The binder, a nanobody, covered a mixed surface on a putative transcriptional regulator from Marinitoga. A charged stretch of helix led into the target's C-terminal loop, which offered hydrophobic side chains and exposed backbone. Beside these lay a shorter loop and a patch of strand.

Target sequence: MLEELMKILADKTRLRILNLLFYRPHCVCELTKILDLPQSTVSRHISKMRLIGIIMPKKMGTLTKYSINDKIANKFIFFNYLKHDLFNEYSEDIERSKEYVVLDNNCNL

Starting nanobody: QLQLVESGGGLVQAGGSMRLSCAASRNVDILAAGWHRQAPGKQRELVAKIARDRTNYADSVKGRFTISRDNTKNTVYLQMNSLKVEDTAVYYCAAVDYSDDNYYWGQGTQVTVSS

A model of the two together, with the target as the first chain:
């Protein structure tokens, strides 16, 4: 578990995604816009993170958002320090998260 | 439980103006708010949205409609100018609350634009 988790975290894009999900739940289209990456790239990273269980889907009407899996985050005490370090490292992503918010089912940003 | 209450709808002549208001039932940290509309026989569409300082509009209303918010009154406004018969619809306020990231909807207010 720990080794697989570290392999997942050893990627800049997945660290940026993790930082955003520590901040609030996000759908793929919000992440795509915030990170300025193709949807296929973001979706692939989300799938890898979901497979090992560090994130989970959260339904919001007909829209699917992803959130941190608290069972996993609370199991490893280093996540508290990682959360702090990611927030400082990728603060610009957090500022964009406040501006790019989906308010409908069609990912209208 | 957050409730959104719309007001300001009614009957207006084409070319006229109207302002819709959407008040939240309690003081909350709203991440985003906006207005959707649904004309008879059509699907509900996003008309205007505000998140922080960023606004977005449907192409059909750009230059005529303005969304704004007053955080001291916990209220979101839709100023509708140069109204057209095609703007006739039920207008729904929507919001996303930062604390629980849930979508909240008002019950809607009818706007009718007569020729």

Every structure and every effect on binding described here came from computation rather than experiment. Residues are numbered sequentially along each chain, not by an antibody scheme, and all replacements were in the binder.

## Mutant 1: D53->R, D101->F

Binder D53, in CDR2, had no steady partner, while D101, in CDR3, touched target P25 and M60 and formed a salt bridge with K65. With D53->R and D101->F, the interface was predicted to bind better, and this mutant became the running best. R53 made a backbone hydrogen bond with target E99, F101 lay against target R24 and P25, and binder R52 gained a salt bridge to E99. Either better charge matching near the helix or aromatic cover for the short loop could have helped.

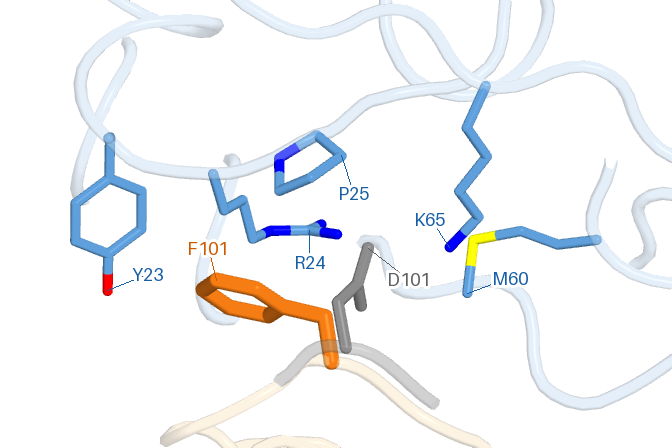
D101->F near target R24, P25, M60 and K65, with the old side chain gray, the new one orange and target residues blue. The close-ups each come from a single predicted structure, whose polar contacts are dashed; the description keeps to bonds found in a majority of the models.

## Mutant 2: R53->G, Y103->N

R53->G removed the arginine beside target E99, and Y103->N removed a CDR3 ring that touched target V102 and L103. The computed verdict was neutral, and neither was kept. G53 made no steady contact, but N103 hydrogen-bonded to the backbone of target V102 and L103, and binder H36 reached target D104. Gains along the loop may have offset losses at the helix.

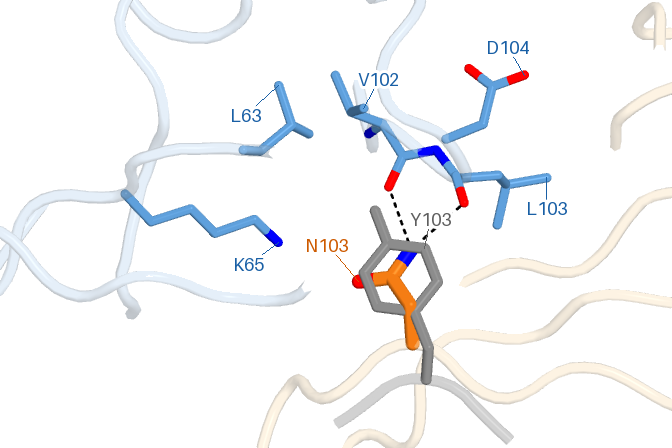
Y103->N beside target V102, L103 and D104.

## Mutant 3: L31->F, V96->I

Binder L31, in CDR1, rested on target R24 and V101, while V96, in CDR3, only grazed target V102 and L103. After L31->F and V96->I, the binder ended up binding better in the model and became the running best. F31 added target K98 to its contacts, and I96 settled against target L103. The larger hydrophobic side chains probably filled the interface more fully, though their shares could not be separated.

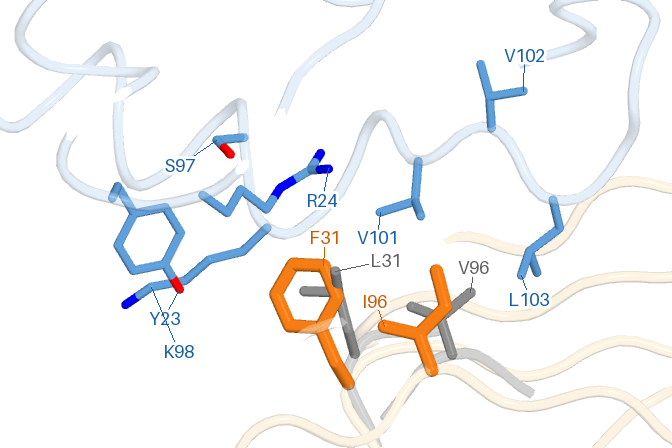
L31->F and V96->I with target R24, K98, V101 and L103.

## Mutant 4: F31->H

F31->H changed the ring lying among target R24, K98 and V101. Predicted affinity fell sharply, and F31 stayed. Histidine kept R24 and V101 but lost K98, and binder Y98 lost a hydrogen bond to target Y23. A smaller, more polar ring seemed a poor match for a surface made of valine and the hydrocarbon stems of two basic residues.

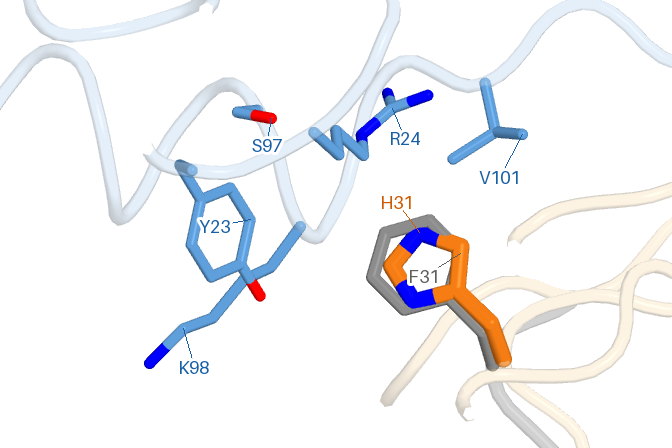
F31->H among target R24, K98 and V101.

## Mutant 5: I96->F

I96->F put a ring where isoleucine had met target L103. For this mutant, the interface was modelled as binding far worse. F96 lay against target R24 and V101 instead, and binder F31 lost both of those contacts. In this setting, the two rings apparently competed for one patch.

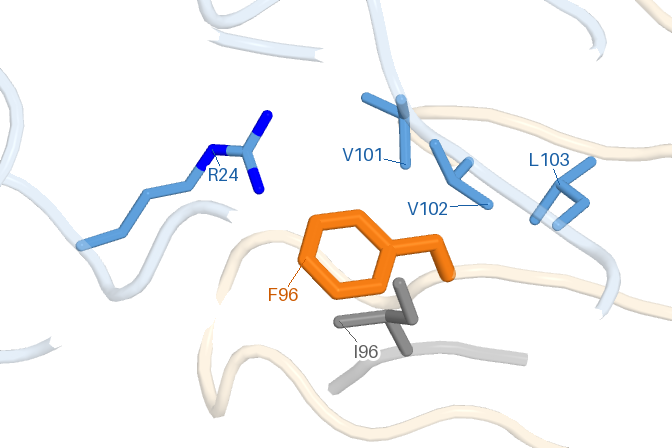
I96->F with target R24, V101 and L103.

## Mutant 6: A51->Y, R54->G

In CDR2, A51->Y enlarged a residue touching target E99 and V101, while R54->G removed a side chain lying along target E99 and Y100. The verdict was a large predicted loss. The binder could not be placed reliably, so there were no new contacts to interpret. Crowding at position 51 and loss of the arginine were both plausible causes.

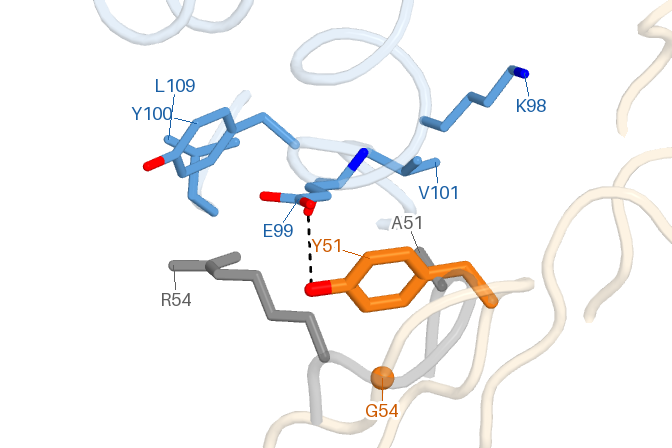
A51->Y and R54->G with target E99, Y100 and V101.

## Mutant 7: F31->L, Y103->G

F31->L restored leucine at the target's R24, K98 and V101 patch, and Y103->G removed a tyrosine that touched target M60 and L103 and bonded to the V102 backbone. The binder ended up with weaker predicted binding. L31 fell short of target K98, and G103 had no lasting partner. Both replacements reduced the packing, so either could have contributed.

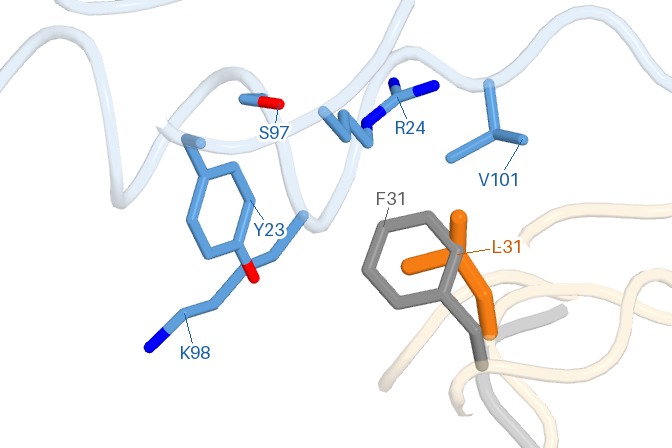
F31->L beside target R24, K98 and V101.

## Mutant 8: A51->W, F101->W

Binder A51 sat against target E99 and V101, and binder F101 against target R24. When A51->W and F101->W went in, computed affinity dropped steeply. W101 covered target R24 and P25, but W51 lost target E99, and binder F31, A32 and R54 each lost a contact. That pattern suggested that bulk at position 51 pushed its neighbours off the target.

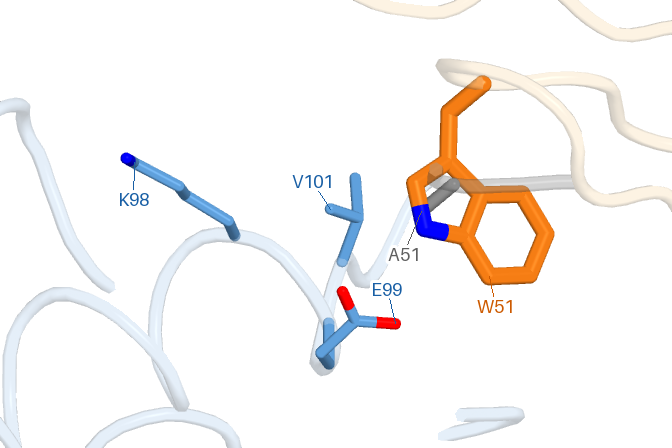
A51->W with target K98, E99 and V101.

## Mutant 9: I96->M

I96->M exchanged the branched side chain on target L103 for a flexible one. The interface was predicted to bind no differently, and I96 was retained. M96 touched target V101 instead, while binder Y103 lost its hold on target M60 and V102. Methionine perhaps adapted well enough to trade one hydrophobic contact for another.

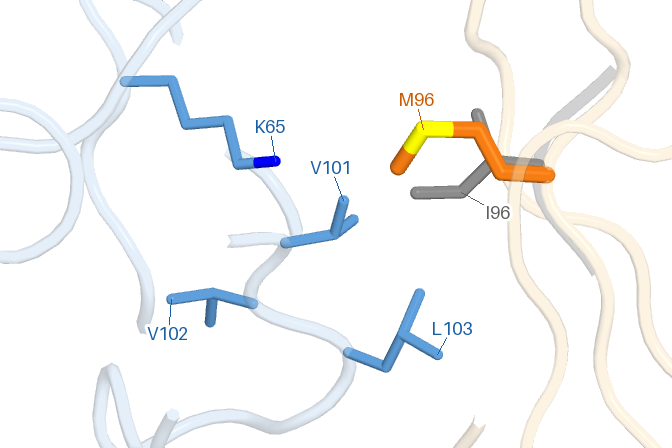
I96->M near target V101, V102 and L103.

## Mutant 10: Y103->I

Y103->I replaced the tyrosine that met target M60, L103 and the backbone of V102. The computed verdict was a gain, making this the running best. I103 kept both hydrophobic contacts without the hydrogen bond. In the binder's framework, H36 exchanged a backbone bond for packing against target L103 and a hydrogen bond to D104. A compact aliphatic side chain may have suited the methionine and leucine while letting the loop settle differently.

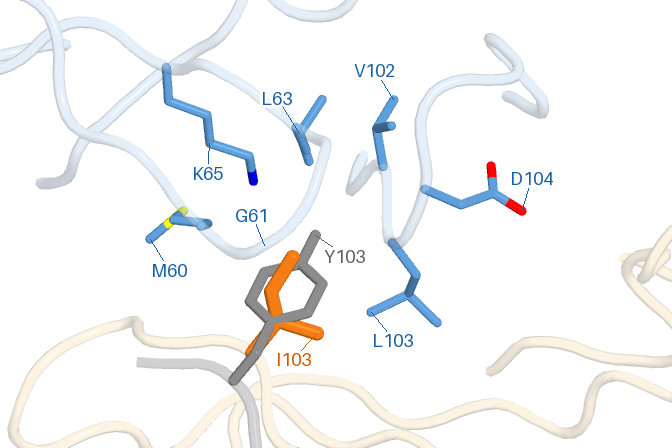
Y103->I with target M60, V102, L103 and D104.

## Mutant 11: G34->P, D100->Y

Binder G34, in CDR1, only brushed target L103, as D100, in CDR3, did target K58. With G34->P and D100->Y, the binder ended up binding far worse in the prediction. No dependable arrangement of the complex emerged. Proline restricts the backbone and lacks an amide hydrogen, so it may have disturbed the fold, although the tyrosine could not be cleared.

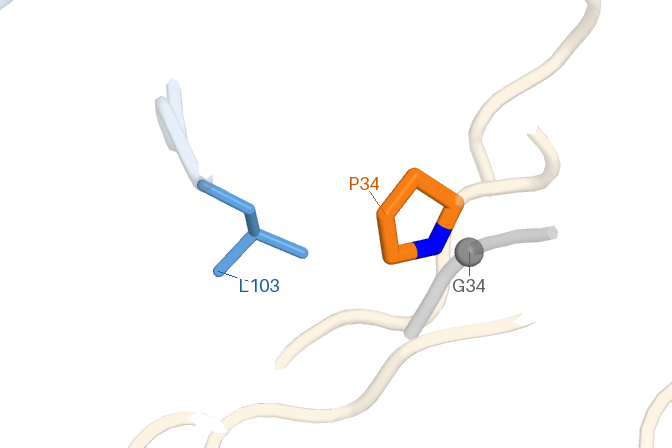
G34->P near target L103.

## Mutant 12: N102->P, I103->V

In CDR3, N102->P removed a hydrogen-bond partner of target K58, and I103->V shortened the side chain on target M60 and L103. Expected affinity fell a long way. P102 only skimmed M60, and V103 scarcely reached M60 or L103. The lost bond, the shorter reach and a constrained backbone could each have loosened this end of CDR3.

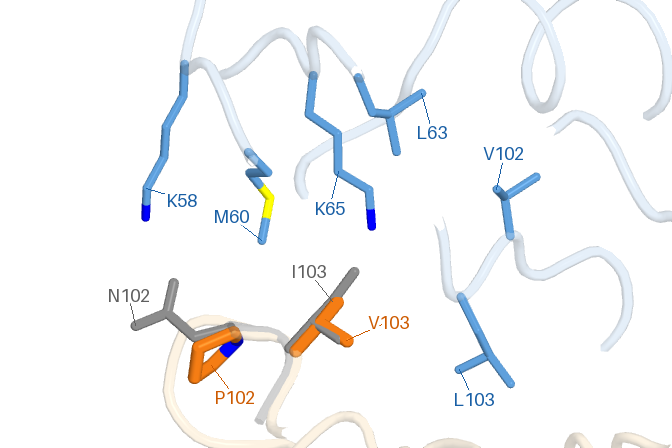
N102->P and I103->V with target K58, M60 and L103.

## Mutant 13: F31->W, A33->V

In the running best, F31 touched target Y23, R24, K98 and V101, while A33 hardly met target L103. For the F31->W and A33->V mutant, predicted binding was far worse. W31 kept those partners and added a hydrogen bond to the K98 backbone, and V33 remained peripheral, so their own contacts did not explain the loss. Hydrogen bonds to target D104 and K58 disappeared elsewhere, hinting that the added bulk shifted the binder.

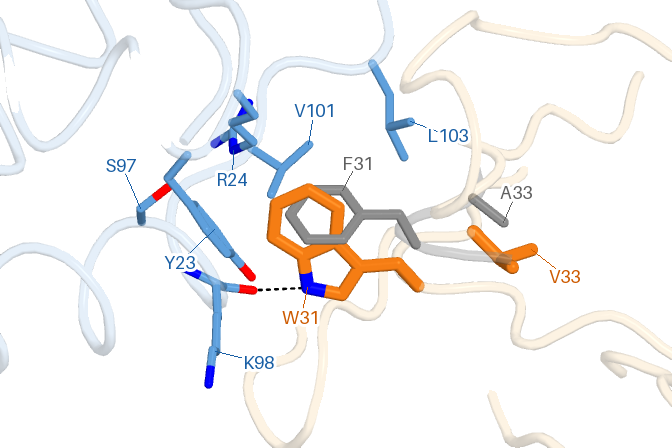
F31->W and A33->V with target Y23, R24, K98, V101 and L103.

## Mutant 14: R53->D, F101->D

R53->D and F101->D restored the starting aspartates, removing a salt bridge to target E99 and a ring on target R24 and P25. The verdict was a heavy computed loss, and the binder's placement became uncertain. Repulsion from E99 and loss of nonpolar cover were likely reasons, but the two positions had again changed together.

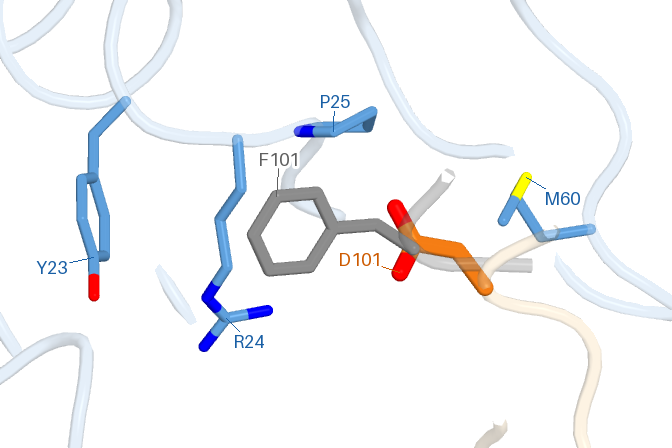
F101->D near target R24 and P25.

## Mutant 15: N56->Y, D100->Y

Binder N56, in CDR2, made only glancing contact with target L109, as did D100 with target K58. After N56->Y and D100->Y, the binder ended up with poorer modelled binding. Y56 lay against target N108 and L109 and hydrogen-bonded to N108, while the new tyrosine at binder position 100 stayed marginal. Binder H36 lost target L103, but otherwise the contacts offered little explanation.

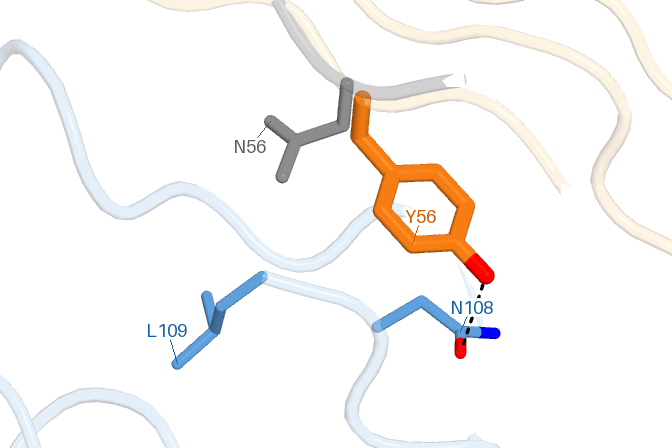
N56->Y beside target N108 and L109.

## Mutant 16: A51->K

A51->K put a long, charged side chain where a methyl group had met target E99 and V101. Predicted affinity plunged, and the model gave no trustworthy binding position. Although a glutamate lay nearby, there was probably too little room for lysine, in keeping with the mutants that carried tyrosine or tryptophan here.

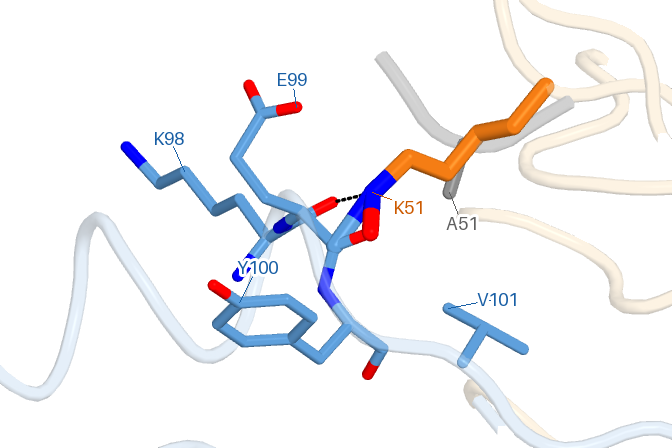
A51->K with target E99 and V101.

## Mutant 17: I96->F, F101->I

I96->F enlarged the residue on target L103, while F101->I trimmed the one on target R24 and P25. The interface was computed to bind about as well as before, and the running best stood. F96 met target R24 and M60, I101 met target P25 and K58, and binder F31 kept its contacts. The smaller residue at binder position 101, or the isoleucine by then at 103, may have given the ring room it lacked in mutant 5.

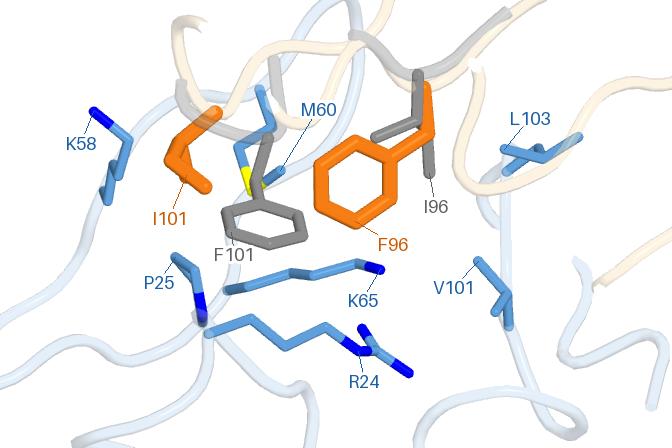
I96->F and F101->I with target R24, P25, K58 and M60.

## Mutant 18: R52->E, R54->L

Binder R52 formed a salt bridge with target E95 and lay against K98 and E99, while R54 touched target E99 and Y100 and bonded to the L109 backbone. When R52->E and R54->L went in, predicted affinity fell. E52 still touched target K98 but sat near the like charges of E95 and E99. L54 kept the packing without the bond to target L109. Charge repulsion and a looser hold on the target's tail were both plausible costs.

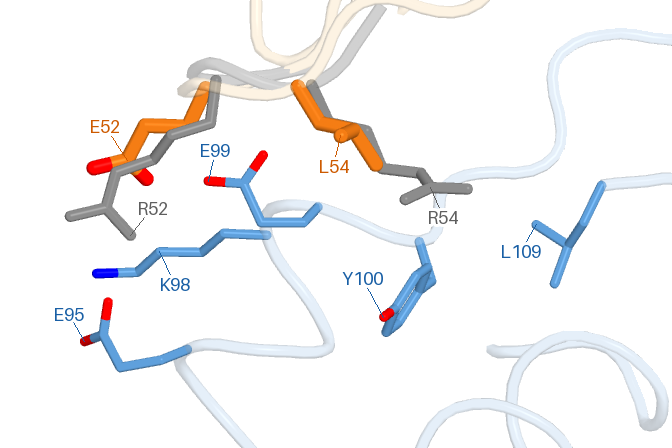
R52->E and R54->L with target E95, E99, Y100 and L109.

## Mutant 19: A51->V, N56->Q

A51->V modestly enlarged the residue on target E99 and V101, and N56->Q lengthened one that hardly reached target L109. For this mutant, the interface was predicted to bind far worse. V51 kept alanine's partners and Q56 bonded to the L109 backbone, but binder H36 lost target L103 and D104, and binder R54 lost target E99. Even valine may have been too large, though it was not tested alone.

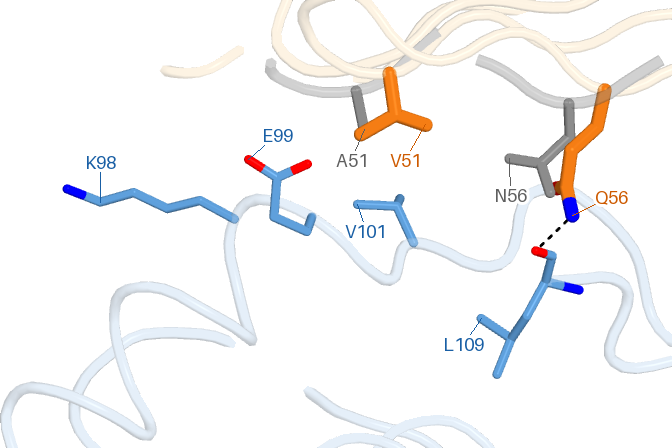
A51->V and N56->Q with target E99, V101 and L109.

## The final design

The overall best was mutant 10, which carried L31->F, D53->R, V96->I, D101->F and Y103->I. It was predicted to bind far better than the starting nanobody, with a confidently modelled interface.

Final sequence: QLQLVESGGGLVQAGGSMRLSCAASRNVDIFAAGWHRQAPGKQRELVAKIARRRTNYADSVKGRFTISRDNTKNTVYLQMNSLKVEDTAVYYCAAIDYSDFNIYWGQGTQVTVSS

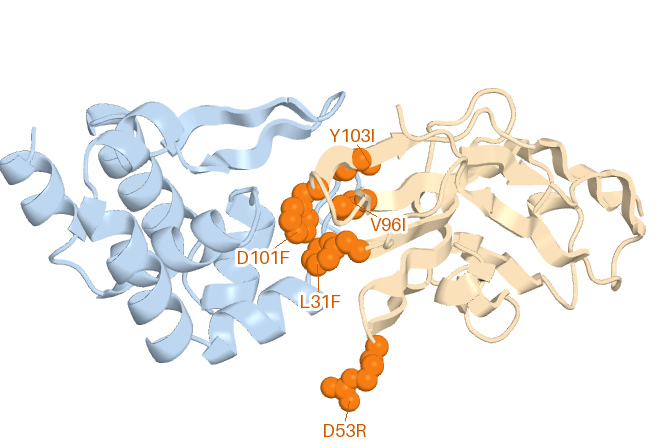
The whole final complex, with the target pale blue, the binder pale orange and side chains that differ from the start as orange spheres.

The predictions favored hydrophobic side chains of closely fitted size around target V101 and L103. In the binder, these were phenylalanine at 31, spanning target Y23, R24, K98 and V101, and isoleucines at 96 and 103, both against target L103. Methionine was tolerated at 96. Phenylalanine at binder 101 covered target R24 and P25, although its benefit was seen only together with R53.

Around that core, the predictions favored arginines at binder 52 to 54, facing the stretch of target that carried E95 and E99. Binder H36, K49 and N102 supplied hydrogen bonds to target D104, the C-terminal loop backbone and K58, respectively.

The models argued against anything larger than alanine at binder 51 and against histidine at 31, and they accepted a ring at 96 only with smaller neighbours. Paired replacements also cast doubt on tryptophan at 31, acidic residues at 52, 53 or 101, proline at 34 or 102, tyrosine at 100, and glycine or valine at 103. Extra contacts at one position often failed to improve predicted binding when established contacts were lost elsewhere.